A binder at this site on the acyl carrier protein from Okeania had to cover a chemically mixed helical surface, where methionine and phenylalanine lay among glutamines and basic side chains. The binder was a nanobody. All structures and outcomes were computed by a model, not measured.

Target sequence: MNEQRTEQYYELIDKLVKCPNGKEPDVLDENIELVDAGFVSVLMQVGQAQIHHGNQDGAKFLFHLARELAKQLGLYPDPEAATTPAH

Starting nanobody: QVQLVESGGGLVQAGGSLRLSCAASGFTGEPIFTGWYRQAPGKQRELVAAIFDDGGTLYADFVKGRFTISRGNAKNTVYLQMNSLSVEDTAVYYCATVSESEDDGDLLLYWGQGTQVTVSS

In silico complex, binder last:
Amino acid sequence: MNEQRTEQYYELIDKLVKCPNGKEPDVLDENIELVDAGFVSVLMQVGQAQIHHGNQDGAKFLFHLARELAKQLGLYPDPEAATTPAH
Amino acid sequence: QVQLVESGGGLVQAGGSLRLSCAASGFTGEPIFTGWYRQAPGKQRELVAAIFDDGGTLYADFVKGRFTISRGNAKNTVYLQMNSLSVEDTAVYYCATVSESEDDGDLLLYWGQGTQVTVSS
Repeated sequence: MNEQRTEQYYELIDKLVKCPNGKEPDVLDENIELVDAGFVSVLMQVGQAQIHHGNQDGAKFLFHLARELAKQLGLYPDPEAATTPAH
Repeated sequence: QVQLVESGGGLVQAGGSLRLSCAASGFTGEPIFTGWYRQAPGKQRELVAAIFDDGGTLYADFVKGRFTISRGNAKNTVYLQMNSLSVEDTAVYYCATVSESEDDGDLLLYWGQGTQVTVSS
């Protein structure tokens, strides 16, 4: 059961939403151990909930963050191999 | 009218495979991503896999390499290839898409009606 990990993801999202403008990279760096595929998954779920509840600004923030982190995570283990579409 | 239609669900033996399809029609904007979600009885709906407009993919940890999300040649269809299925994969599977309205930039969330996947031991 991932309940503790999921709670940590929600807490990180809350920090990102509440931090001063421009401090998001600092918050992410302080919590880099949580920035993984699971976190991107939770960002997307929370973003969808925000659309459902009519919070467009919150949803746009969360989806843009999810898209950026997914790109970074996709390139992180081997940035040079990222230009190879298949092996 | 925007419409998402799932297909490919059904009953399958454990260890077997299914391929789900999500056909999209009526979109007026560019989709940001399309995702597959599932909901088992008594559980919350959870992300299974997503594919972004640039081709990037994301999988939930429980997928463990068993599923593959892909976009069809026509680009209005997204597939989920599910291999090595177990009883724990039994759920209703939904596709969802988020697109950005060209008019005001608002995000629009669309869901399909769902397709049942049942894995028997």

Numbering ran sequentially along each chain, not by an antibody scheme. Initially, binder Phe33 (CDR1) lay against target Met44 and Phe63, and binder Phe52 (CDR2) against target Met44, Arg67 and Ala70. Binder Asp53 and Asp54 formed salt bridges with target Arg67 and Lys71, respectively. Each design was made from the best so far, the incumbent, and compared with it.

The first design changed tyrosine 59 to phenylalanine, glycine 105 to arginine and leucine 109 to arginine, and predicted binding was reduced. In CDR3, Gly105 had made a backbone hydrogen bond to target Lys60, and Leu109 had rested on target Gln48. The mutant could not be placed reliably, so its contacts offered no explanation. The starting nanobody remained the incumbent.

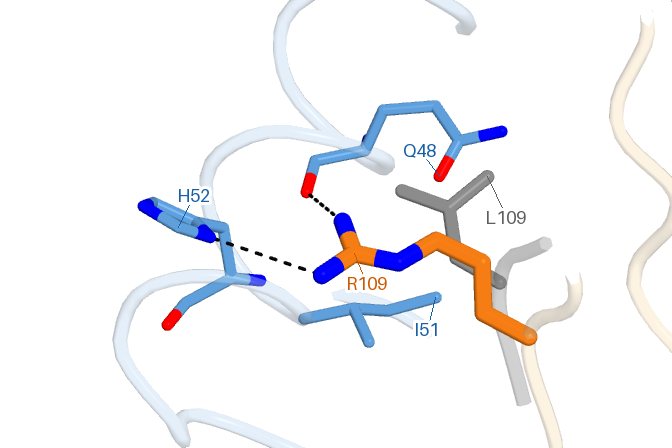
Leucine 109 to arginine, with the old side chain gray, the new one orange and target Gln48, Ile51 and His52 blue. Only one of the repeated predictions is pictured each time, with dashes for its possible hydrogen bonds; some don't hold up in repeat predictions, and the text doesn't count them.

Mutating glycine 56 to threonine, threonine 57 to leucine and aspartate 106 to asparagine improved predicted binding. In CDR2, where glycine had made no lasting contact, Thr56 met target Arg67, Ala70 and Lys71. Leu57 only grazed target Ala70, and Asn106 stayed against target Gln56. The added surface at 56 was a plausible cause, though not isolated. All three mutations were carried forward.

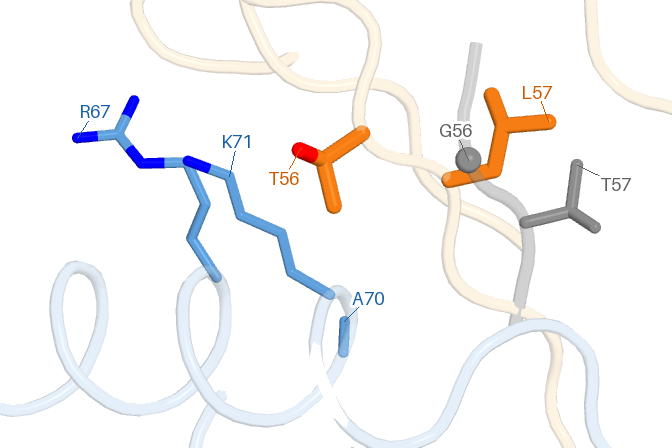
Threonine 57 to leucine and glycine 56 to threonine, with target Arg67, Ala70 and Lys71.

Changing asparagine 106 to arginine left predicted binding unchanged. Either CDR3 side chain leaned on target Gln56, and the charge found no new partner, so asparagine stayed.

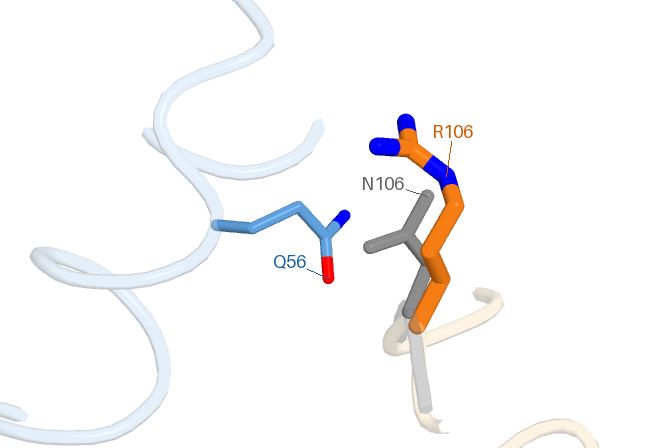
Asparagine 106 to arginine, beside target Gln56.

With leucine 107 to histidine, predicted binding was reduced. This CDR3 leucine sat among target Ile51, Ala59, Lys60 and Phe63. Histidine kept the backbone hydrogen bond to target Gln56 and most of the packing, but lost Ala59. Its flat, polar ring probably suited the largely nonpolar niche less well, and leucine was retained.

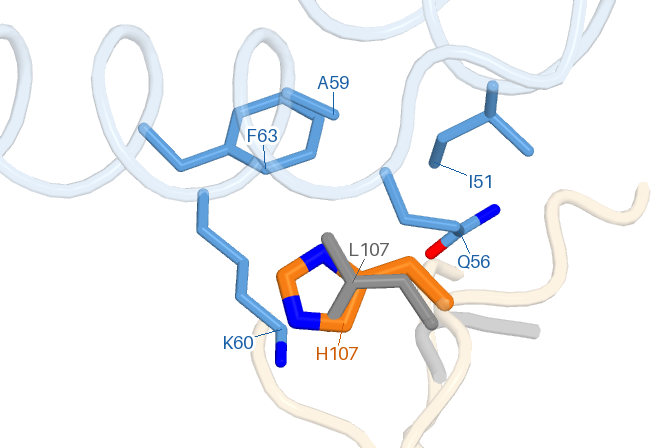
Leucine 107 to histidine, among target Ile51, Gln56, Ala59, Lys60 and Phe63.

The mutation of aspartate 54 to tyrosine reduced predicted binding. In the incumbent, this CDR2 carboxylate paired with both Arg67 and Lys71 of the target. Tyrosine lay against the same residues but could not offset their charge, which likely explained the loss. Aspartate stayed.

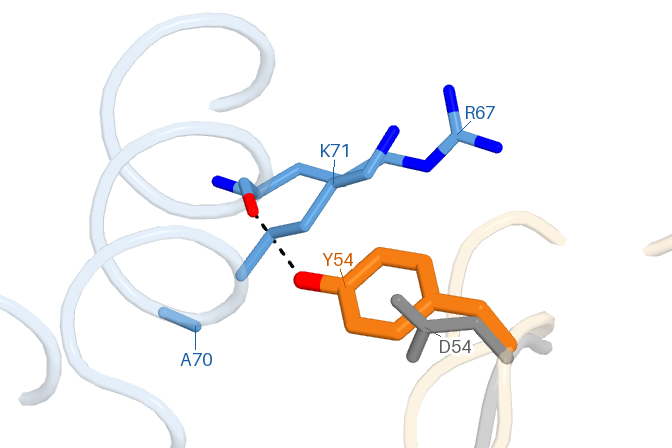
Aspartate 54 to tyrosine, with the old binder overlaid on the new pose near target Arg67, Ala70 and Lys71.

Shortening leucine 58 to valine improved predicted binding. This CDR2 residue kept its contact with target Val40 and gave up target Met44, while the binder's framework Leu47 gained packing and a backbone hydrogen bond with target Gln45. The smaller side chain may have let the framework settle closer. This design became the incumbent.

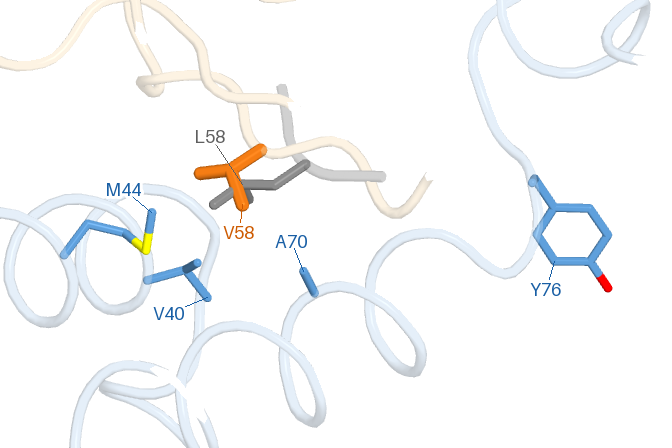
Leucine 58 to valine, with target Val40, Met44, Ala70 and Tyr76.

The next design combined phenylalanine 33 to serine, aspartate 53 to threonine and leucine 57 to aspartate, and predicted binding was greatly reduced. Ser33 scarcely reached target Met44 and Phe63, which the ring had covered, and Thr53 lost the salt bridge to target Arg67. Position 57 remained marginal. Lost packing and lost charge pairing could both have contributed, and the design was dropped.

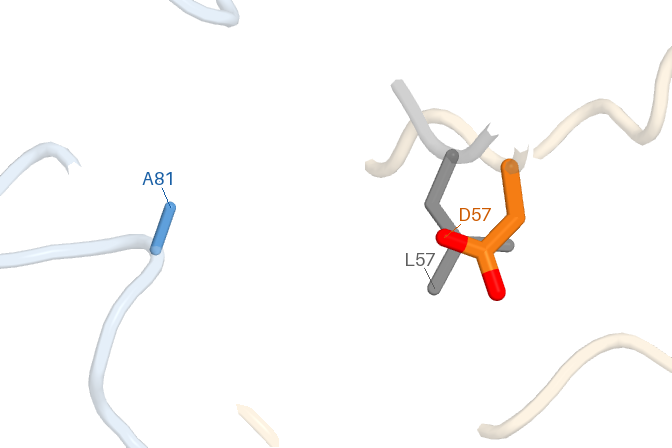
Leucine 57 to aspartate, with target Ala81.

After asparagine 106 to histidine, predicted binding was about the same. The ring simply took over the contact with target Gln56, and the incumbent stood.

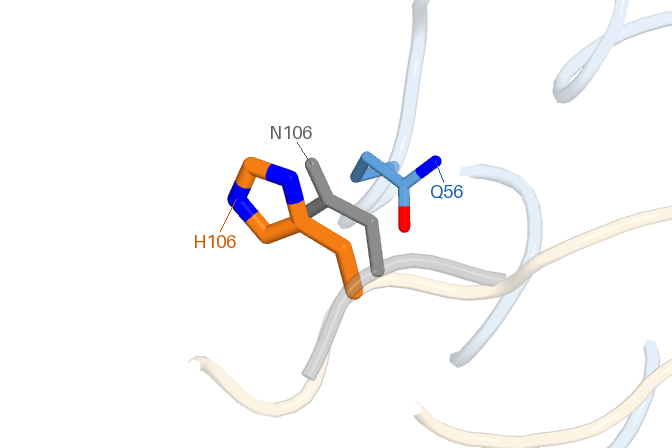
Asparagine 106 to histidine, beside target Gln56.

Trimming asparagine 106 to glycine left predicted binding unchanged. Contact with target Gln56 nearly vanished, while binder Glu100 gained a salt bridge to target Lys60. The side chain at 106 therefore seemed to matter little, and the mutation was not kept.

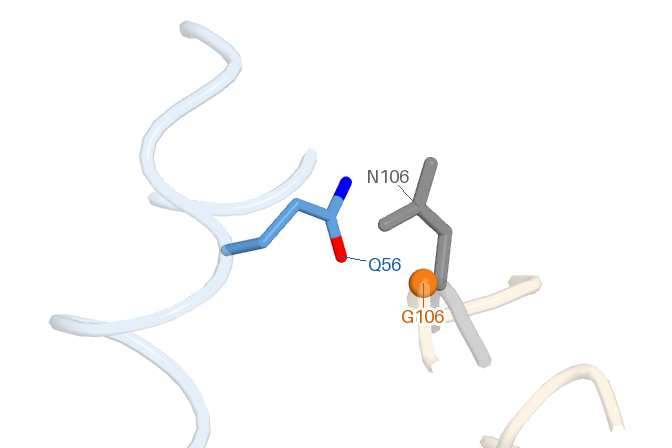
Asparagine 106 to glycine, beside target Gln56.

Reverting leucine 57 to threonine made no appreciable difference to predicted binding. A glancing contact with target Ala70 gave way to a hydrogen bond with the backbone of target Leu75, perhaps worth no more than the bonds to water it replaced. Leucine stayed, although it now seemed an unlikely source of the earlier gain.

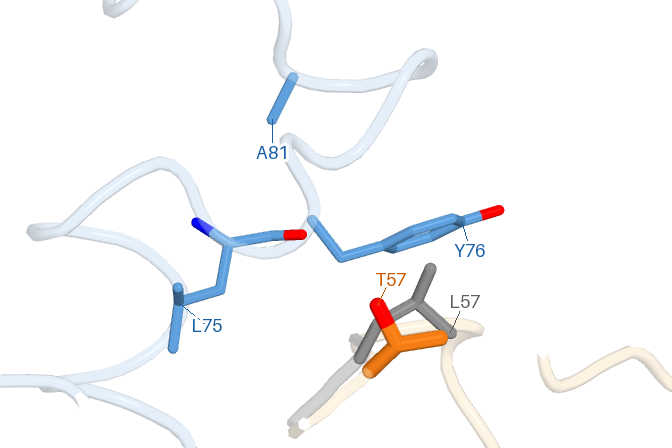
Leucine 57 to threonine, with target Leu75, Tyr76 and Ala81.

Together, phenylalanine 33 to valine, aspartate 54 to glutamate and leucine 109 to tyrosine reduced predicted binding. Val33 reached target Phe63 but not Met44, Glu54 paired with target Arg67 but not Lys71, and Tyr109 touched target Ile51 but not Gln48. Binder Leu47 also lost its hold on target Met44 and Gln45. No single mutation could be blamed, and none was kept.

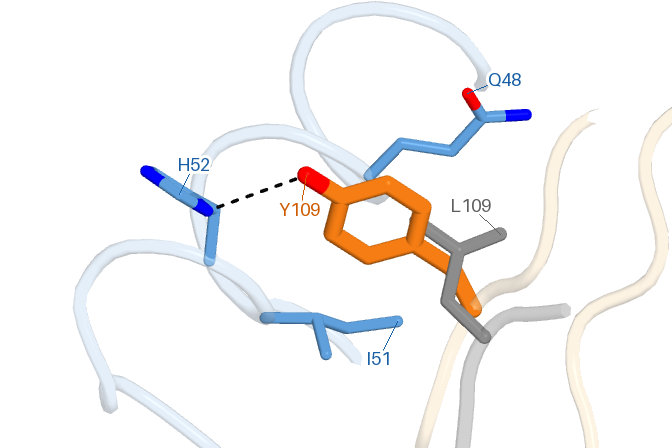
Leucine 109 to tyrosine, with target Gln48, Ile51 and His52.

When isoleucine 32 to leucine was paired with leucine 109 to glutamate, predicted binding was improved. In CDR1, Ile32 had only brushed target Arg67, whereas Leu32 lay against target Phe63. Glu109 traded leucine's packing on target Gln48 and Ile51 for hydrogen bonds to target Gln48 and His52, and also rested against that histidine. Both partners can donate hydrogen bonds to a carboxylate, so either mutation could have helped. The pair entered the incumbent.

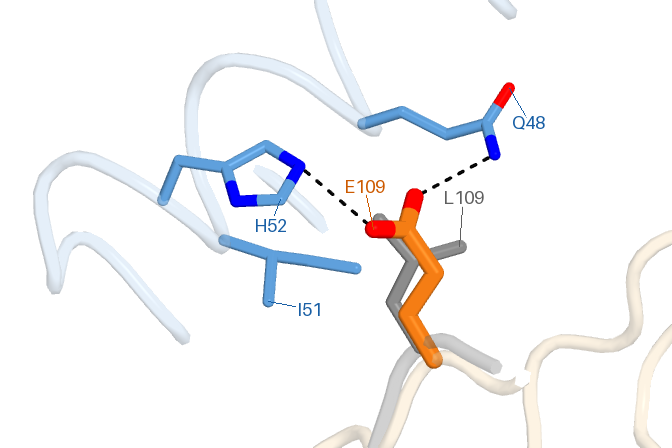
Leucine 109 to glutamate, with target Gln48, Ile51 and His52.

Mutating phenylalanine 33 to valine and phenylalanine 52 to leucine sharply reduced predicted binding. Between them, the smaller residues still touched target Met44, Phe63 and Arg67, but surrounding contacts lapsed: binder Leu32 with target Phe63, binder Tyr37 with target Gln48, and binder Asp54 with target Lys71. One or both rings may have seated the wider interface, and both were retained.

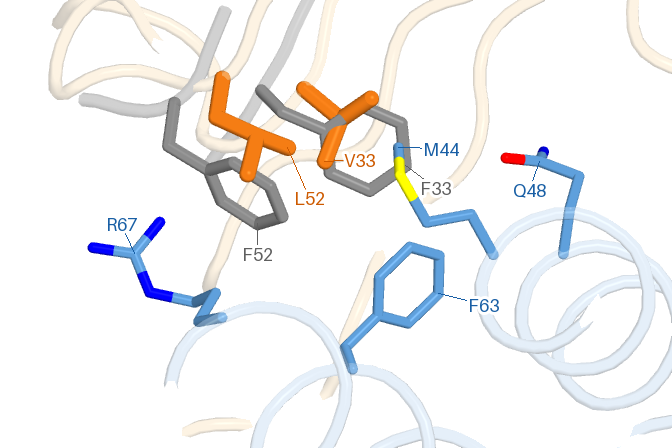
Phenylalanine 33 to valine and phenylalanine 52 to leucine, with target Met44, Gln48, Phe63 and Arg67.

With phenylalanine 52 to tyrosine, predicted binding was unchanged. The ring still lay on target Met44 and Arg67, and a new hydrogen bond to the backbone of target Phe63 brought no evident benefit. Phenylalanine stayed.

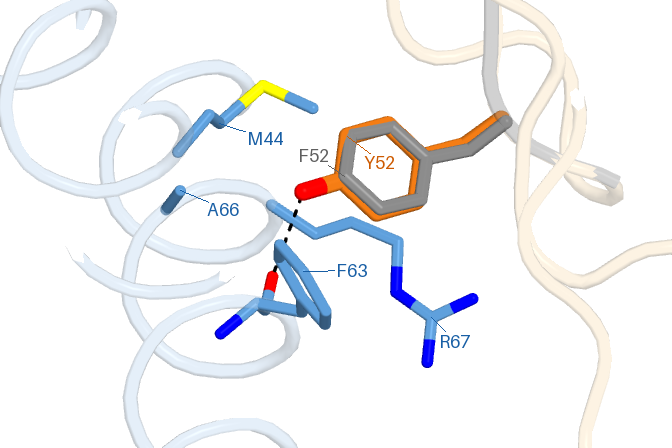
Phenylalanine 52 to tyrosine, with target Met44, Phe63, Ala66 and Arg67.

A design carrying alanine 50 to serine, phenylalanine 52 to tyrosine and tyrosine 59 to glutamine left predicted binding much as it was. Ser50, like alanine, hardly reached target Met44, and Tyr52 again bonded to the target backbone. Gln59 gave up tyrosine's packing against target Tyr76. These CDR2 mutations were tolerated together but not adopted.

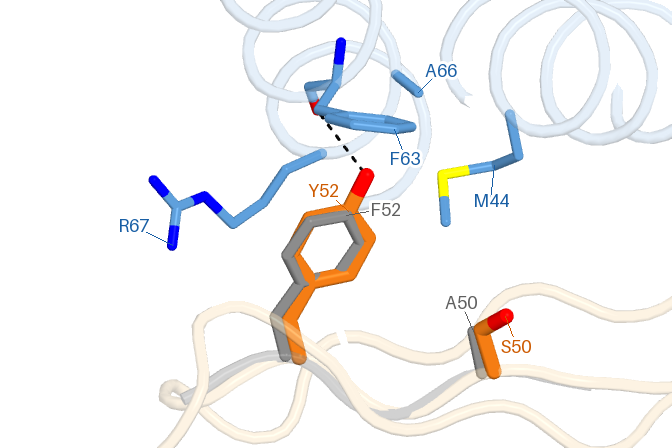
Phenylalanine 52 to tyrosine and alanine 50 to serine, with target Met44, Phe63, Ala66 and Arg67.

Changing leucine 32 to methionine, phenylalanine 33 to lysine and phenylalanine 52 to glutamate greatly reduced predicted binding. Met32 still met target Phe63, Lys33 hydrogen-bonded to target Gln48, and Glu52 formed a salt bridge with target Arg67. Yet both charged residues lay against target Met44, where shedding water and losing the rings probably cost more than the new bonds repaid. The incumbent stood.

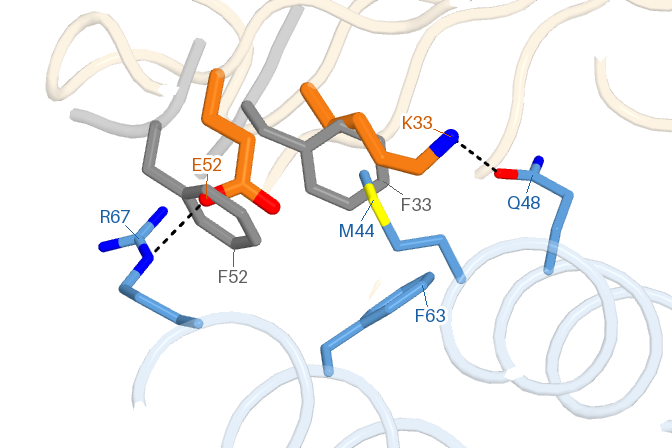
Phenylalanine 33 to lysine and phenylalanine 52 to glutamate, with target Met44, Gln48, Phe63 and Arg67.

The best design overall carried isoleucine 32 to leucine, glycine 56 to threonine, threonine 57 to leucine, leucine 58 to valine, aspartate 106 to asparagine and leucine 109 to glutamate. Its predicted binding was greatly improved over the start, and its interface was modelled with confidence.

Final nanobody: QVQLVESGGGLVQAGGSLRLSCAASGFTGEPLFTGWYRQAPGKQRELVAAIFDDGTLVYADFVKGRFTISRGNAKNTVYLQMNSLSVEDTAVYYCATVSESEDDGNLLEYWGQGTQVTVSS

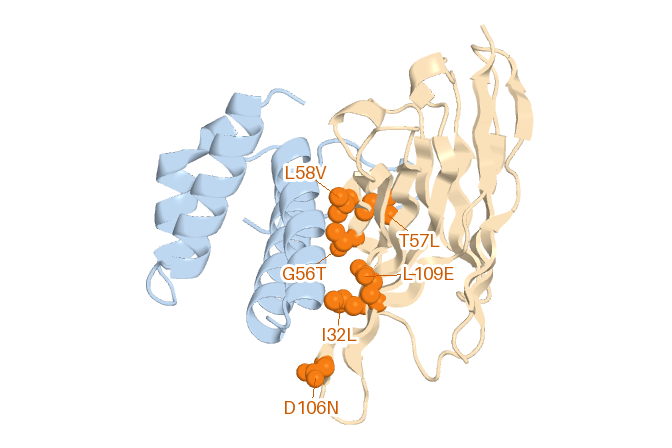
The final complex, with the target pale blue, the binder pale orange and side chains that differ from the start as orange spheres.

The predictions favored a binder with aromatic rings at 33 and 52 over the target's Met44 and Phe63 patch, leucine at 107 in the niche by target Ile51 and Ala59, and aspartates at 53 and 54 facing target Arg67 and Lys71, with the evidence clearer for 54. They preferred compact valine at 58 and, within combined mutations, threonine at 56, leucine at 32 and glutamate at 109. Binder positions 57 and 106 were permissive, and 52 accepted tyrosine. They disfavored histidine at 107, tyrosine at 54 and, most strongly, designs that replaced the ring at 33, along with Phe52 or Asp53, even where new polar bonds formed.